Mutants of a minibinder on a viral acetyltransferase, taken one at a time

Let's begin with the surface the binder covers, on a putative acetyltransferase from a virus. Much of it is nonpolar: I27, L30 and F32 on one side, L40, P41, I69 and Y79 in the middle, and Y112, Y148 and Y150 further along. Charge gathers at the margins, in R46, K72 and E73, and exposed strand backbone runs through L140 and K142.

Target sequence: MLIVEKTIPDHCFALAPKLKSLDRFEIAVLGFDPIHALLLPFRYARPNTCTYTILTKDTNEVVAIFGVIPTKENPKVGYISFLSSDLLEKYYRYFLKGNKRWLAYMEEDYEYLCNYIIAEHKLSIRWLKWQGFIFSKEILVKGVKMYYFYKRLHCAIKLGTQPVLREIGPHWATELNHQG

The binder is a minibinder of 63 residues.

Starting binder sequence: MIFAMFFPKSVSKSILKSIKEQAPGILSDEKWEQLERLAENDPEEFQEALAQLFITIGLIEFF

Modelled complex:
């Protein structure tokens, strides 16, 4: 049986030494170590930052930490994240049922969800595609194949209106625009 | 998928290089130079700028 709680720093310290190999590799490719990567939501917390920890009910062991961290300049754009231990495989059926519901819950606050993922994350990529995320062409990071992925959410945007292009810069285009 | 809202400059530069190699014509030389400066000097602003680029402008052909 699994439970879900709001993440506290102790969950990050518990998960860091137990991260599954693929997540540890992805963290290393992206230039972090496990504990610093897990603590980033606390160091760079923003008003809409939310992270949740999946634990075993009987042993209170950390299975995964996930959430959405809003961008600094547009709180309706979020970085969706998920990191887990090897325990996730034991609880796979609970994970599939629970994650779809939690994704829907988190989507209510965002217009756009995105992140990067290593191409070797085959199961996660299949799940993200099943949830309607769109994937880029391959990106090479230090020789490792990755994808950028995103999902547009229309719950806060009028569908008949194109986004207005603002000046090119860090804060340009909080809305959809097809001009380069 | 990690909780990183930005990447170190070496990773940021590698990402930008890979995108530019696949779709060099989607941005002006000036815009490529702006992004290259951000990747070097301001990793969080680089990540924000790149995310906004994917959302809004002519990187459609990269998907």
């Amino acid at each position: 049986m699994l439970i879900v709680e709001k993440t506290i720093p102790d969950h990050c310290f518990a998960l860091a030494p137990k991260l599954k190999s693929l997540d540890r590799f992805e963290i290393a490719v992206l230039g972090f170590d496990p504990i610093h990567a897990l603590l980033l939501p606390f160091r760079y917390a923003r008003p809409n930052t939310c992270t949740y920890t999946i634990l075993t009910k009987d042993t209170n062991e950390v299975v995964a930490i996930f959430g959405v961290i809003p961008t600094k300049e547009n709180p309706k754009v979020g970085y969706i994240s998920f990191l887990s231990s090897d325990l996730l495989e034991k609880y796979y059926r609970y994970f599939l049922k629970g994650n779809k519901r939690w994704l829907a819950y988190m989507e209510e606050d965002y217009e756009y969800l995105c992140n990067y993922i290593i191409a070797e994350h085959k199961l996660s990529i299949r799940w993200l595609k099943w949830q309607g995320f769109i994937f880029s062409k391959e990106i090479l990071v230090k020789g490792v194949k990755m994808y950028y992925f995103y999902k547009r959410l229309h719950c806060a945007i009028k569908l008949g209106t194109q986004p207005v292009l603002r000046e090119i810069g860090p804060h340009w285009a909080t809305e959809l625009n097809h001009q380069g | 998928m990690i909780f990183a809202m930005f990447f170190p400059k070496s990773v940021s530069k590698s990402i930008l290089k890979s995108i530019k190699e696949q779709a060099p014509g989607i941005l002006s030389d000036e815009k490529w130079e702006q992004l290259e400066r951000l990747a070097e000097n301001d990793p969080e602003e680089f990540q924000e700028a790149l995310a906004q680029l994917f959302i809004t402008i002519g990187l459609i052909e990269f998907f």

In the model, its opening loop, residues 1 to 8, lies across the nonpolar middle. Here F3 reaches P41, T51, I69 and S81, while M5 reaches L40, Y44, I69 and Y79. Helix 1 sets S14 and S18 against the strand backbone. Helix 3 brings E44, E45 and E48 to the charged margin and I55 to Y112, and the closing loop lays F62 and F63 over the S136 region. Everything here, structures and binding outcomes alike, is computed, and none of it has been tested at the bench. Each mutant is built on the best design so far and compared with it.

1. The first mutant carries three replacements, F3I and M5I in the opening loop and L50S in helix 3. Together they probably impair binding, and by a large margin, so the starting design stays the best so far. F3 touches seven target residues; I3 keeps only P41, I69 and S81. I5 loses Y79, and S50 loses a slight brush with Y116. Isoleucine is smaller than phenylalanine and has no ring, which may leave the patch around position 3 poorly covered, though the three replacements can't be separated.

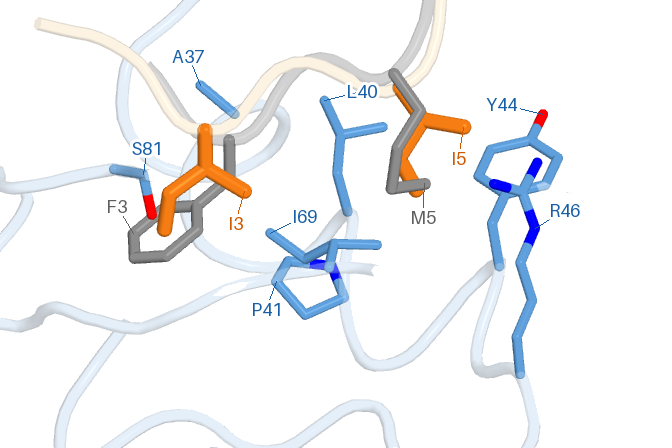
Close-up of F3I and M5I, with the old side chains gray, the new ones orange and the target's residues, including L40, P41, I69 and S81, blue. These views use one predicted model apiece and draw its polar contacts as dashes; the description keeps to bonds found in a majority of the models.

2. The next mutant has a single replacement, S18L, in helix 1. In this variant, recognition of the target is predicted to be much poorer, and the starting design is kept. S18 rests on the target's I139 and its side chain hydrogen-bonds to the backbone of L140. The model can't place L18 reliably, so its new contacts are unknown. A likely reason is that leucine's nonpolar side chain cannot make that hydrogen bond.

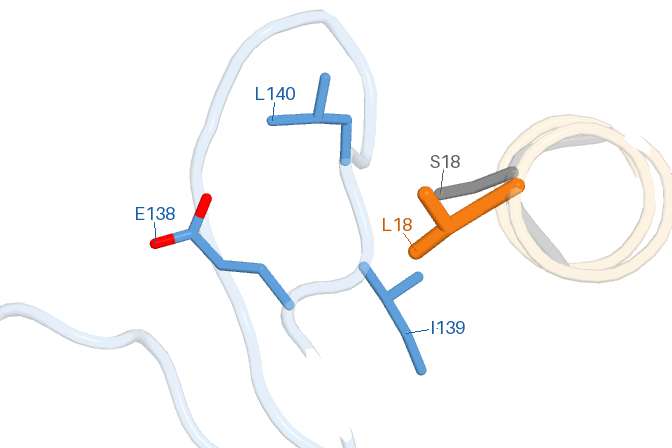
Close-up of S18L, laid onto the earlier design's pose, with the target's E138, I139 and L140.

3. Now two replacements together, M5A in the opening loop and A51N in helix 3. This variant's engagement with the target likely intensifies, and it becomes the best design so far. A5 keeps Y44 but gives up L40, I69 and Y79. In helix 3, where A51 only grazes Y79 and Y148, N51 hydrogen-bonds to Y79. Nearby, E45 loses its salt bridge with K72, while E44 now leans on that lysine. Asparagine's polar side chain may repay what the shorter residue 5 gives up, but nothing here isolates either replacement.

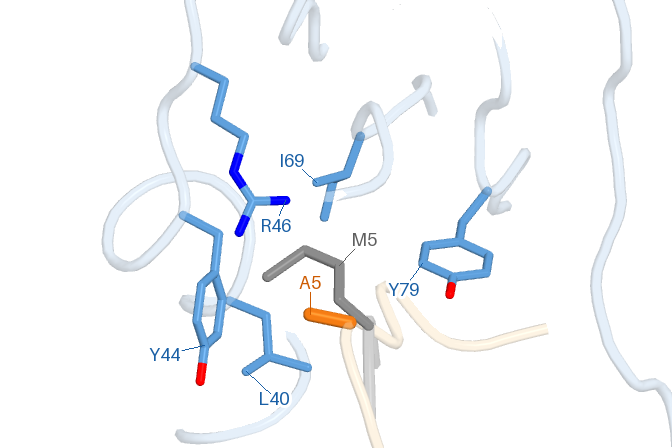
Close-up of M5A, with the target's L40, Y44, R46, I69 and Y79.

4. This mutant combines F3N in the opening loop with E44R and F54V in helix 3. The binder with these replacements should bind the target far less avidly than the best design so far, by prediction, and none is carried forward. N3 gains a hydrogen bond to S81 but packs only on P41, I69 and S81, where F3 covers ten residues. R44 trades the salt bridge with the target's R46 for contact with Y44. V54 still meets Y148. One plausible cause is the positive charge now placed near R46, though position 3 also loses much of its cover.

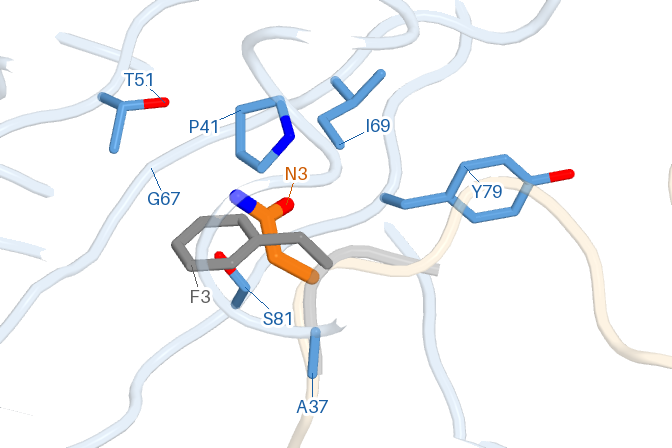
Close-up of F3N, with the target's P41, T51, G67, I69, Y79 and S81 among the residues drawn.

5. Here is one small replacement, A4G, in the opening loop. The variant's affinity for the target is estimated to be close to that of the best design so far, which is retained. A4 only grazes L40, Y79, S81 and N115, and G4 grazes the last three. Elsewhere, F7 loses F32 and E44 loses K72, while F63 gains I134. Alanine's side chain is a single methyl group, so there is probably little to lose by removing it.

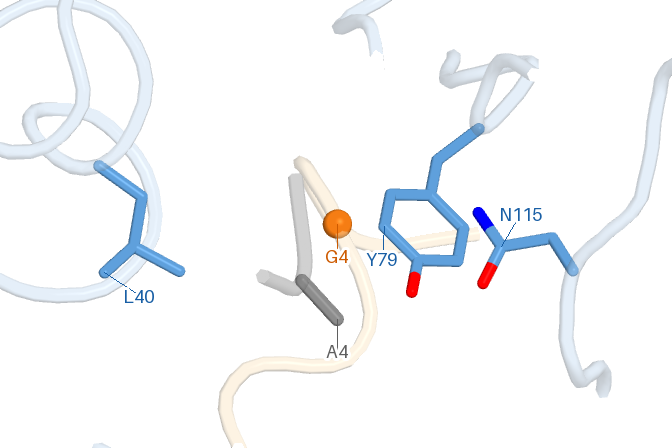
Close-up of A4G, with the target's L40, Y79 and N115.

6. Three replacements come next, I15V in helix 1 with F54K and I55P in helix 3. Together they probably impair binding severely, and the best design so far is unchanged. Before the change, I15 packs against Y116 and I139, F54 against Y148, and I55 against V77 and Y112, with a backbone hydrogen bond to R152. None of the three new residues is placed with confidence, so their contacts can't be read. Proline commonly disrupts helices, and that may be part of the trouble.

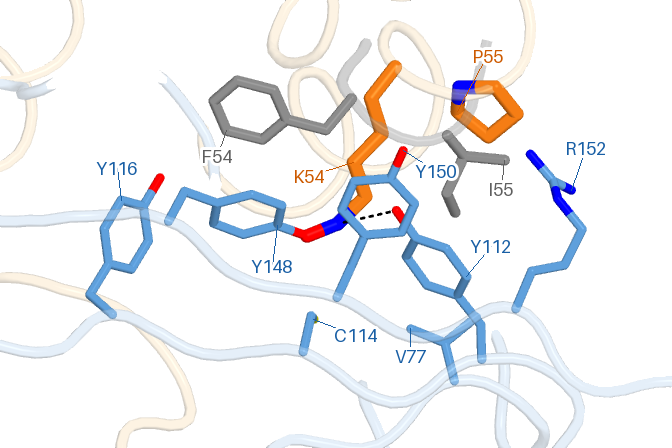
Close-up of F54K and I55P, with the target's V77, Y112, Y148, Y150 and R152 among the residues drawn.

7. This mutant pairs S14V and S18N, both in helix 1. In this variant, recognition of the target is predicted to be poorer, and neither replacement is kept. N18 holds on to both of serine's contacts, with I139 and with the backbone of L140. V14 packs on V141 but loses the side-chain hydrogen bonds that S14 makes to the backbone of L140 and K142. Valine's side chain has no polar group to make them, which may explain the drop, although the pair is only tested together.

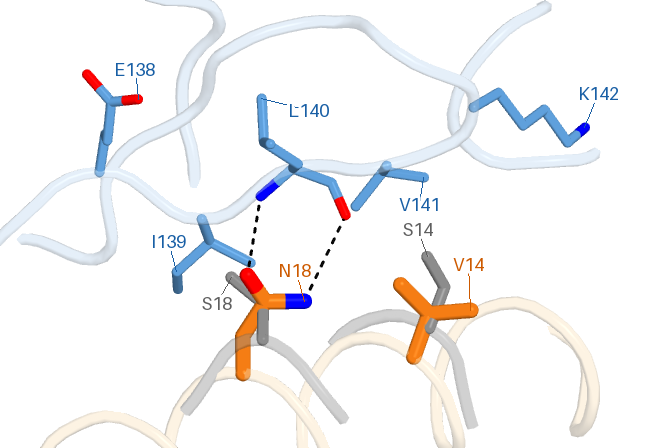
Close-up of S18N and S14V, with the target's E138, I139, L140, V141 and K142.

8. Two replacements again, S18V in helix 1 and E44Y in helix 3. This variant's engagement with the target likely fades, and strongly, so the best design so far stands. V18 still touches I139 but drops the hydrogen bond to the backbone of L140. Y44 on the binder gives up the salt bridge with R46 for a hydrogen bond, and packs on the target's own Y44 and K72. The likeliest loss is polar: valine cannot replace serine's hydrogen bond, though the tyrosine may contribute.

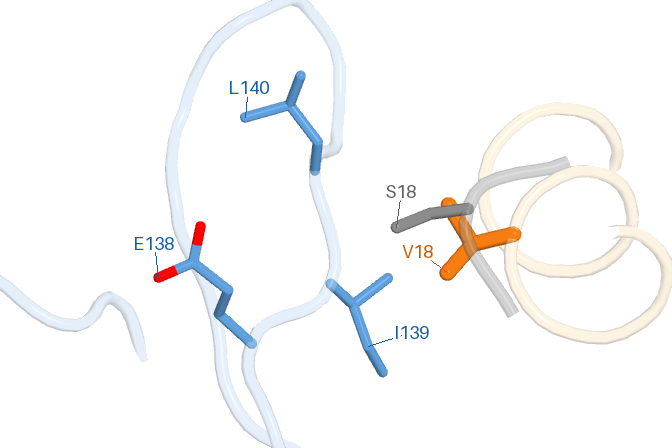
Close-up of S18V, with the target's E138, I139 and L140.

9. This mutant joins E48R in helix 3 to F62D in the closing loop. The binder with both should bind the target far less avidly than the best design so far, according to the model, and neither goes forward. E48 packs on K72 and E73 and hydrogen-bonds to their backbone; R48 keeps only packing on E73. F62 contacts S136, K137 and I139, while D62 has no steady contact at all. Reversing the charge beside K72 may hurt, but the two losses can't be told apart.

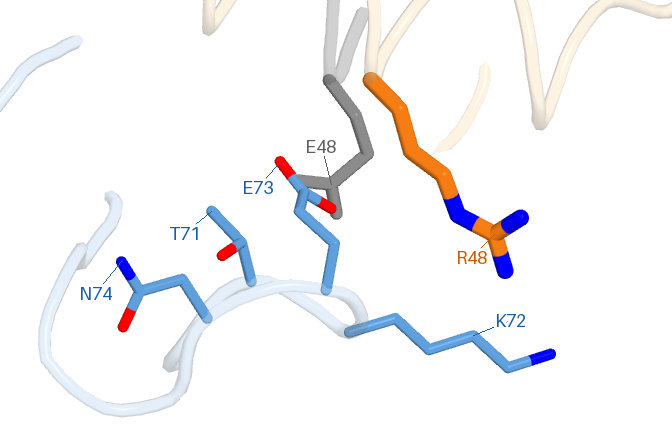
Close-up of E48R, with the target's T71, K72, E73 and N74.

10. We return to position 3 with a lone replacement, F3Y. The variant's affinity for the target is estimated to be higher than that of the best design so far, and it takes over that place. Y3 lies against P41, G67, V68, I69, Y79, I80 and S81, gaining Y79 but giving up T51 and L83, among others. M1 gains a backbone hydrogen bond to S81 as I2 loses its own. Tyrosine keeps an aromatic ring and adds a polar group, which may suit this mixed patch, though the model shows no hydrogen bond from it.

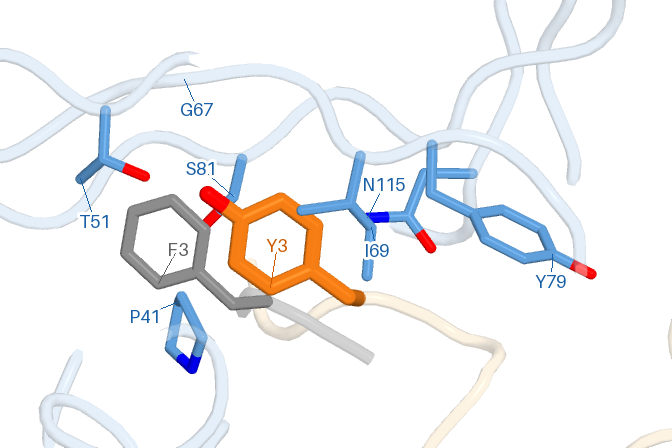
Close-up of F3Y, with the target's P41, T51, G67, I69, Y79 and S81 among the residues drawn.

11. Here M1K in the opening loop joins N51Y and I55W in helix 3. These replacements probably impair binding by a large margin, and the F3Y design remains the best so far. K1 adds a salt bridge with the target's D23 and keeps its backbone bonds to E26, S81 and F82. Y51 swaps hydrogen bonds to Y79 and Y148 for one to T71. W55 touches more residues than I55 does, including V77 and R152. The contacts do not account for so large a fall.

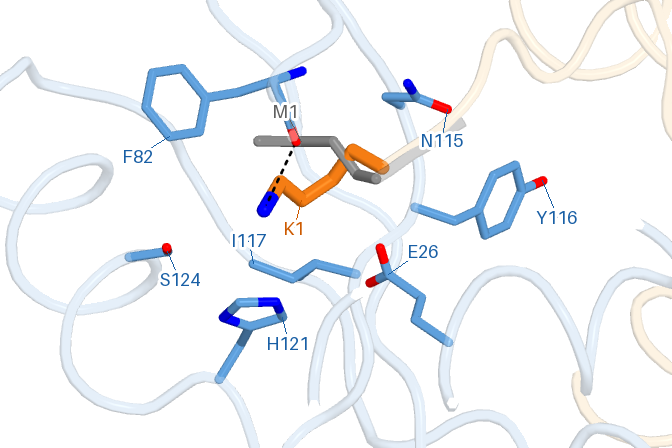
Close-up of M1K, with the target's E26, F82, N115 and I117 among the residues drawn.

12. All three replacements now sit in helix 3: Q47S, E48I and I55V. In this variant, recognition of the target is predicted to be much poorer, and the best design so far is kept. S47 loses the hydrogen bond to Y116. I48 retains only E73, dropping T71, K72 and the hydrogen bonds to the backbone of K72 and E73. V55 still packs on Y112. Isoleucine's side chain cannot hydrogen-bond, a likely weakness at position 48, though Q47S may share the blame.

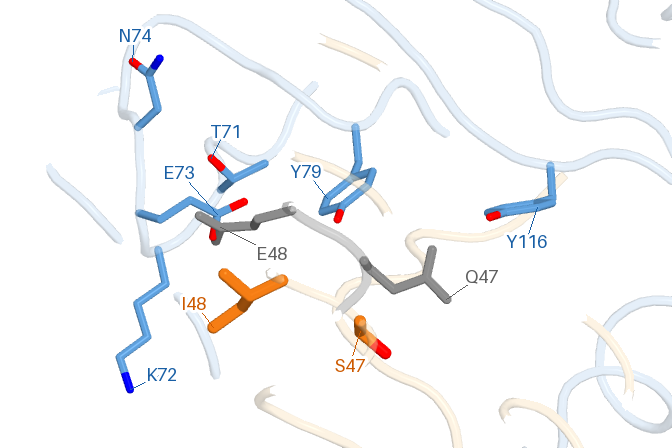
Close-up of E48I and Q47S, with the target's T71, K72, E73, Y79 and Y116 among the residues drawn.

13. Two mild replacements in helix 1, S14T and I15V, make up this mutant. The variant's engagement with the target likely fades, and the best design so far is untouched. V15 keeps both of its partners, Y116 and I139. T14 still packs on V141 but loses the hydrogen bond to the backbone of K142, and Y3 drops G67 and V68. Threonine carries a hydroxyl just as serine does, so polarity alone does not explain the result.

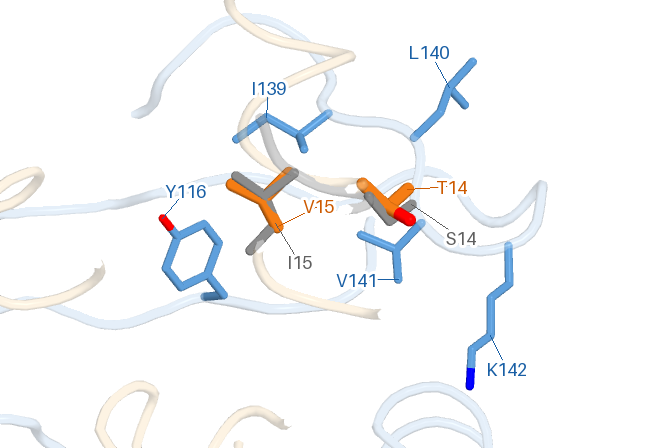
Close-up of I15V and S14T, with the target's Y116, I139, L140, V141 and K142.

14. This mutant carries I2V in the opening loop, T56E in helix 3 and I60L in the loop after it. The binder with all three should bind the target more avidly than the best design so far, by prediction, and it becomes the new one. V2 keeps I27, L30, F32 and the backbone hydrogen bond to N115, losing only A37. Position 56 has no steady contact before or after. I60 touches I134, F135, S136 and Y150, yet L60 touches nothing steadily. The listed contacts, if anything, shrink, so they leave the gain unexplained.

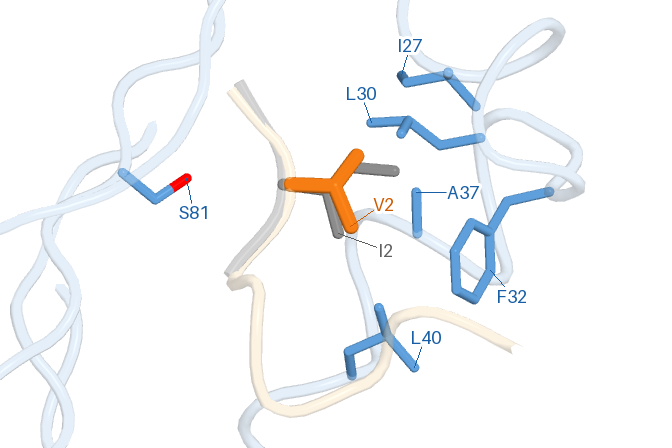
Close-up of I2V, with the target's I27, L30, F32, A37, L40 and S81.

15. The next pair is S10Y in helix 1 and I55L in helix 3. The variant's affinity for the target is estimated to be lower than that of the best design so far, which therefore stays. Y10 replaces a hydrogen bond to K142 with packing on it, and adds one to the backbone of G31. L55 holds Y112 and touches R152, but the backbone hydrogen bond to R152 is gone. That lost bond may matter, though S10Y changes at the same time.

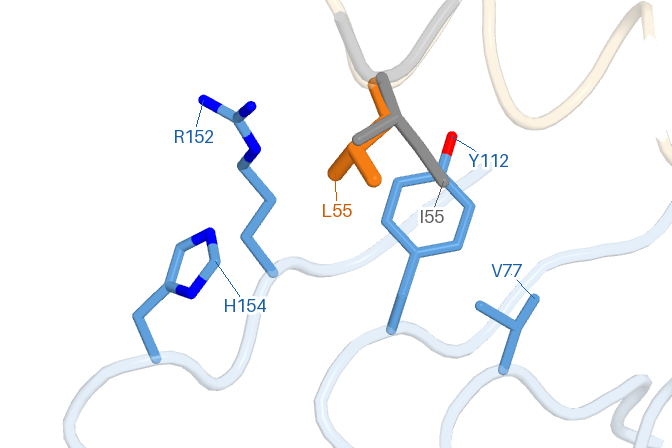
Close-up of I55L, with the target's V77, Y112, R152 and H154.

16. A single replacement, S14Q, brings us back to helix 1. It probably makes no difference to binding, and the best design so far is retained. S14 hydrogen-bonds to the backbone of L140 and K142 and packs on V141. Q14 keeps the bond to the backbone of K142 and packs on that residue instead, while S10 loses its hydrogen bond there. Glutamine is longer but still polar, which may be why the exchange comes out even.

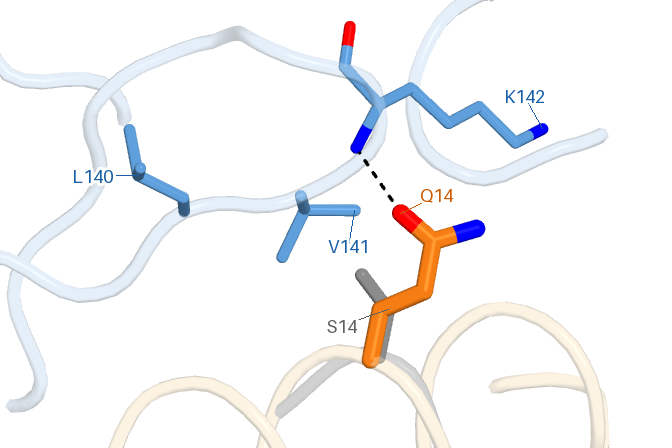
Close-up of S14Q as a single replacement, with the target's L140, V141 and K142.

17. S14Q appears again, now with L50M in helix 3 and F62N in the closing loop. In this variant, recognition of the target is predicted to be intact, with no gain, so the best design so far is not replaced. Q14 makes the same contacts as before, and M50, like L50, merely brushes Y116. N62 loses S136, K137 and I139 altogether. The contacts don't show why losing them costs so little.

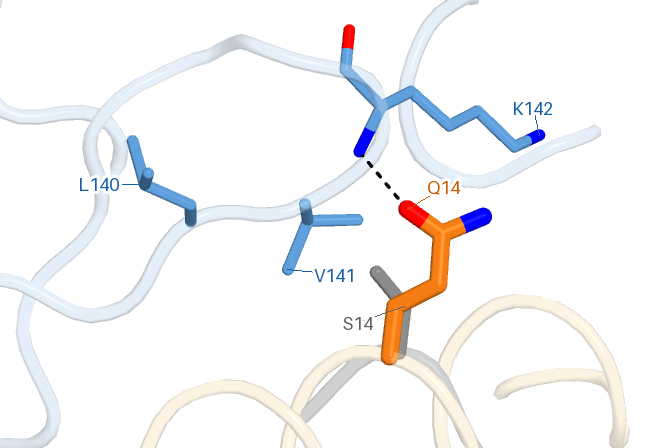
Close-up of S14Q in the mutant that also carries L50M and F62N, with the target's L140, V141 and K142.

The best design overall is therefore the fourteenth mutant, which combines F3Y, M5A and A51N with I2V, T56E and I60L. Its predicted binding is far stronger than the starting design's.

Final binder sequence: MVYAAFFPKSVSKSILKSIKEQAPGILSDEKWEQLERLAENDPEEFQEALNQLFIEIGLLEFF

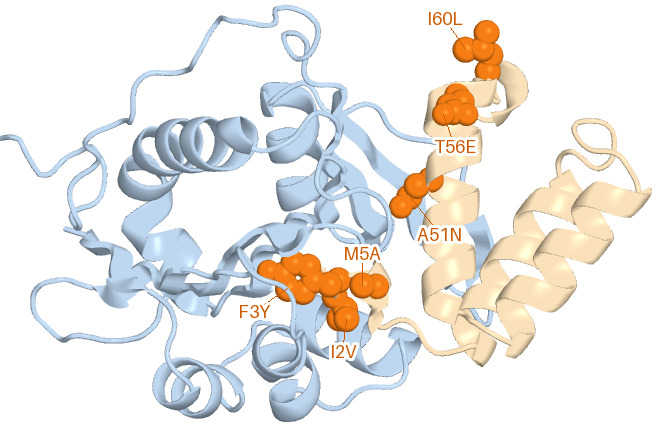
The whole final complex, with the target pale blue, the binder pale orange and the side chains that differ from the start shown as orange spheres.

So what does this target want from a binder? The predictions favor a large aromatic side chain at position 3, over P41, I69 and S81. Tyrosine gains there on its own, while isoleucine and asparagine appear only in mutants that lose. Beside it, position 2 accepts valine, position 5 accepts alanine in company with N51, and position 4 tolerates glycine.

On helix 1, they favor serine at position 18, against the backbone of L140. Leucine alone does great harm, and valine sits in another heavy loss. Position 14 wants a side chain that can hydrogen-bond to the strand backbone: serine and glutamine serve equally well, while valine and threonine fall in weaker pairs.

On helix 3, the advice is to keep glutamate at 44 and 48, near R46 and K72, and isoleucine at 55, against Y112. Every replacement tried at these positions belongs to a losing mutant, but always in company, so this is caution rather than proof. Position 62 stays open, since asparagine is tolerated in one combination and aspartate falls in a poor one.

What to avoid, then, is a nonpolar side chain where serine 18 meets the backbone, a small one at position 3, and, more tentatively, lost or reversed charge beside R46 and K72. And a longer contact list is no guarantee: M1K, N51Y and I55W add several contacts and still lose badly.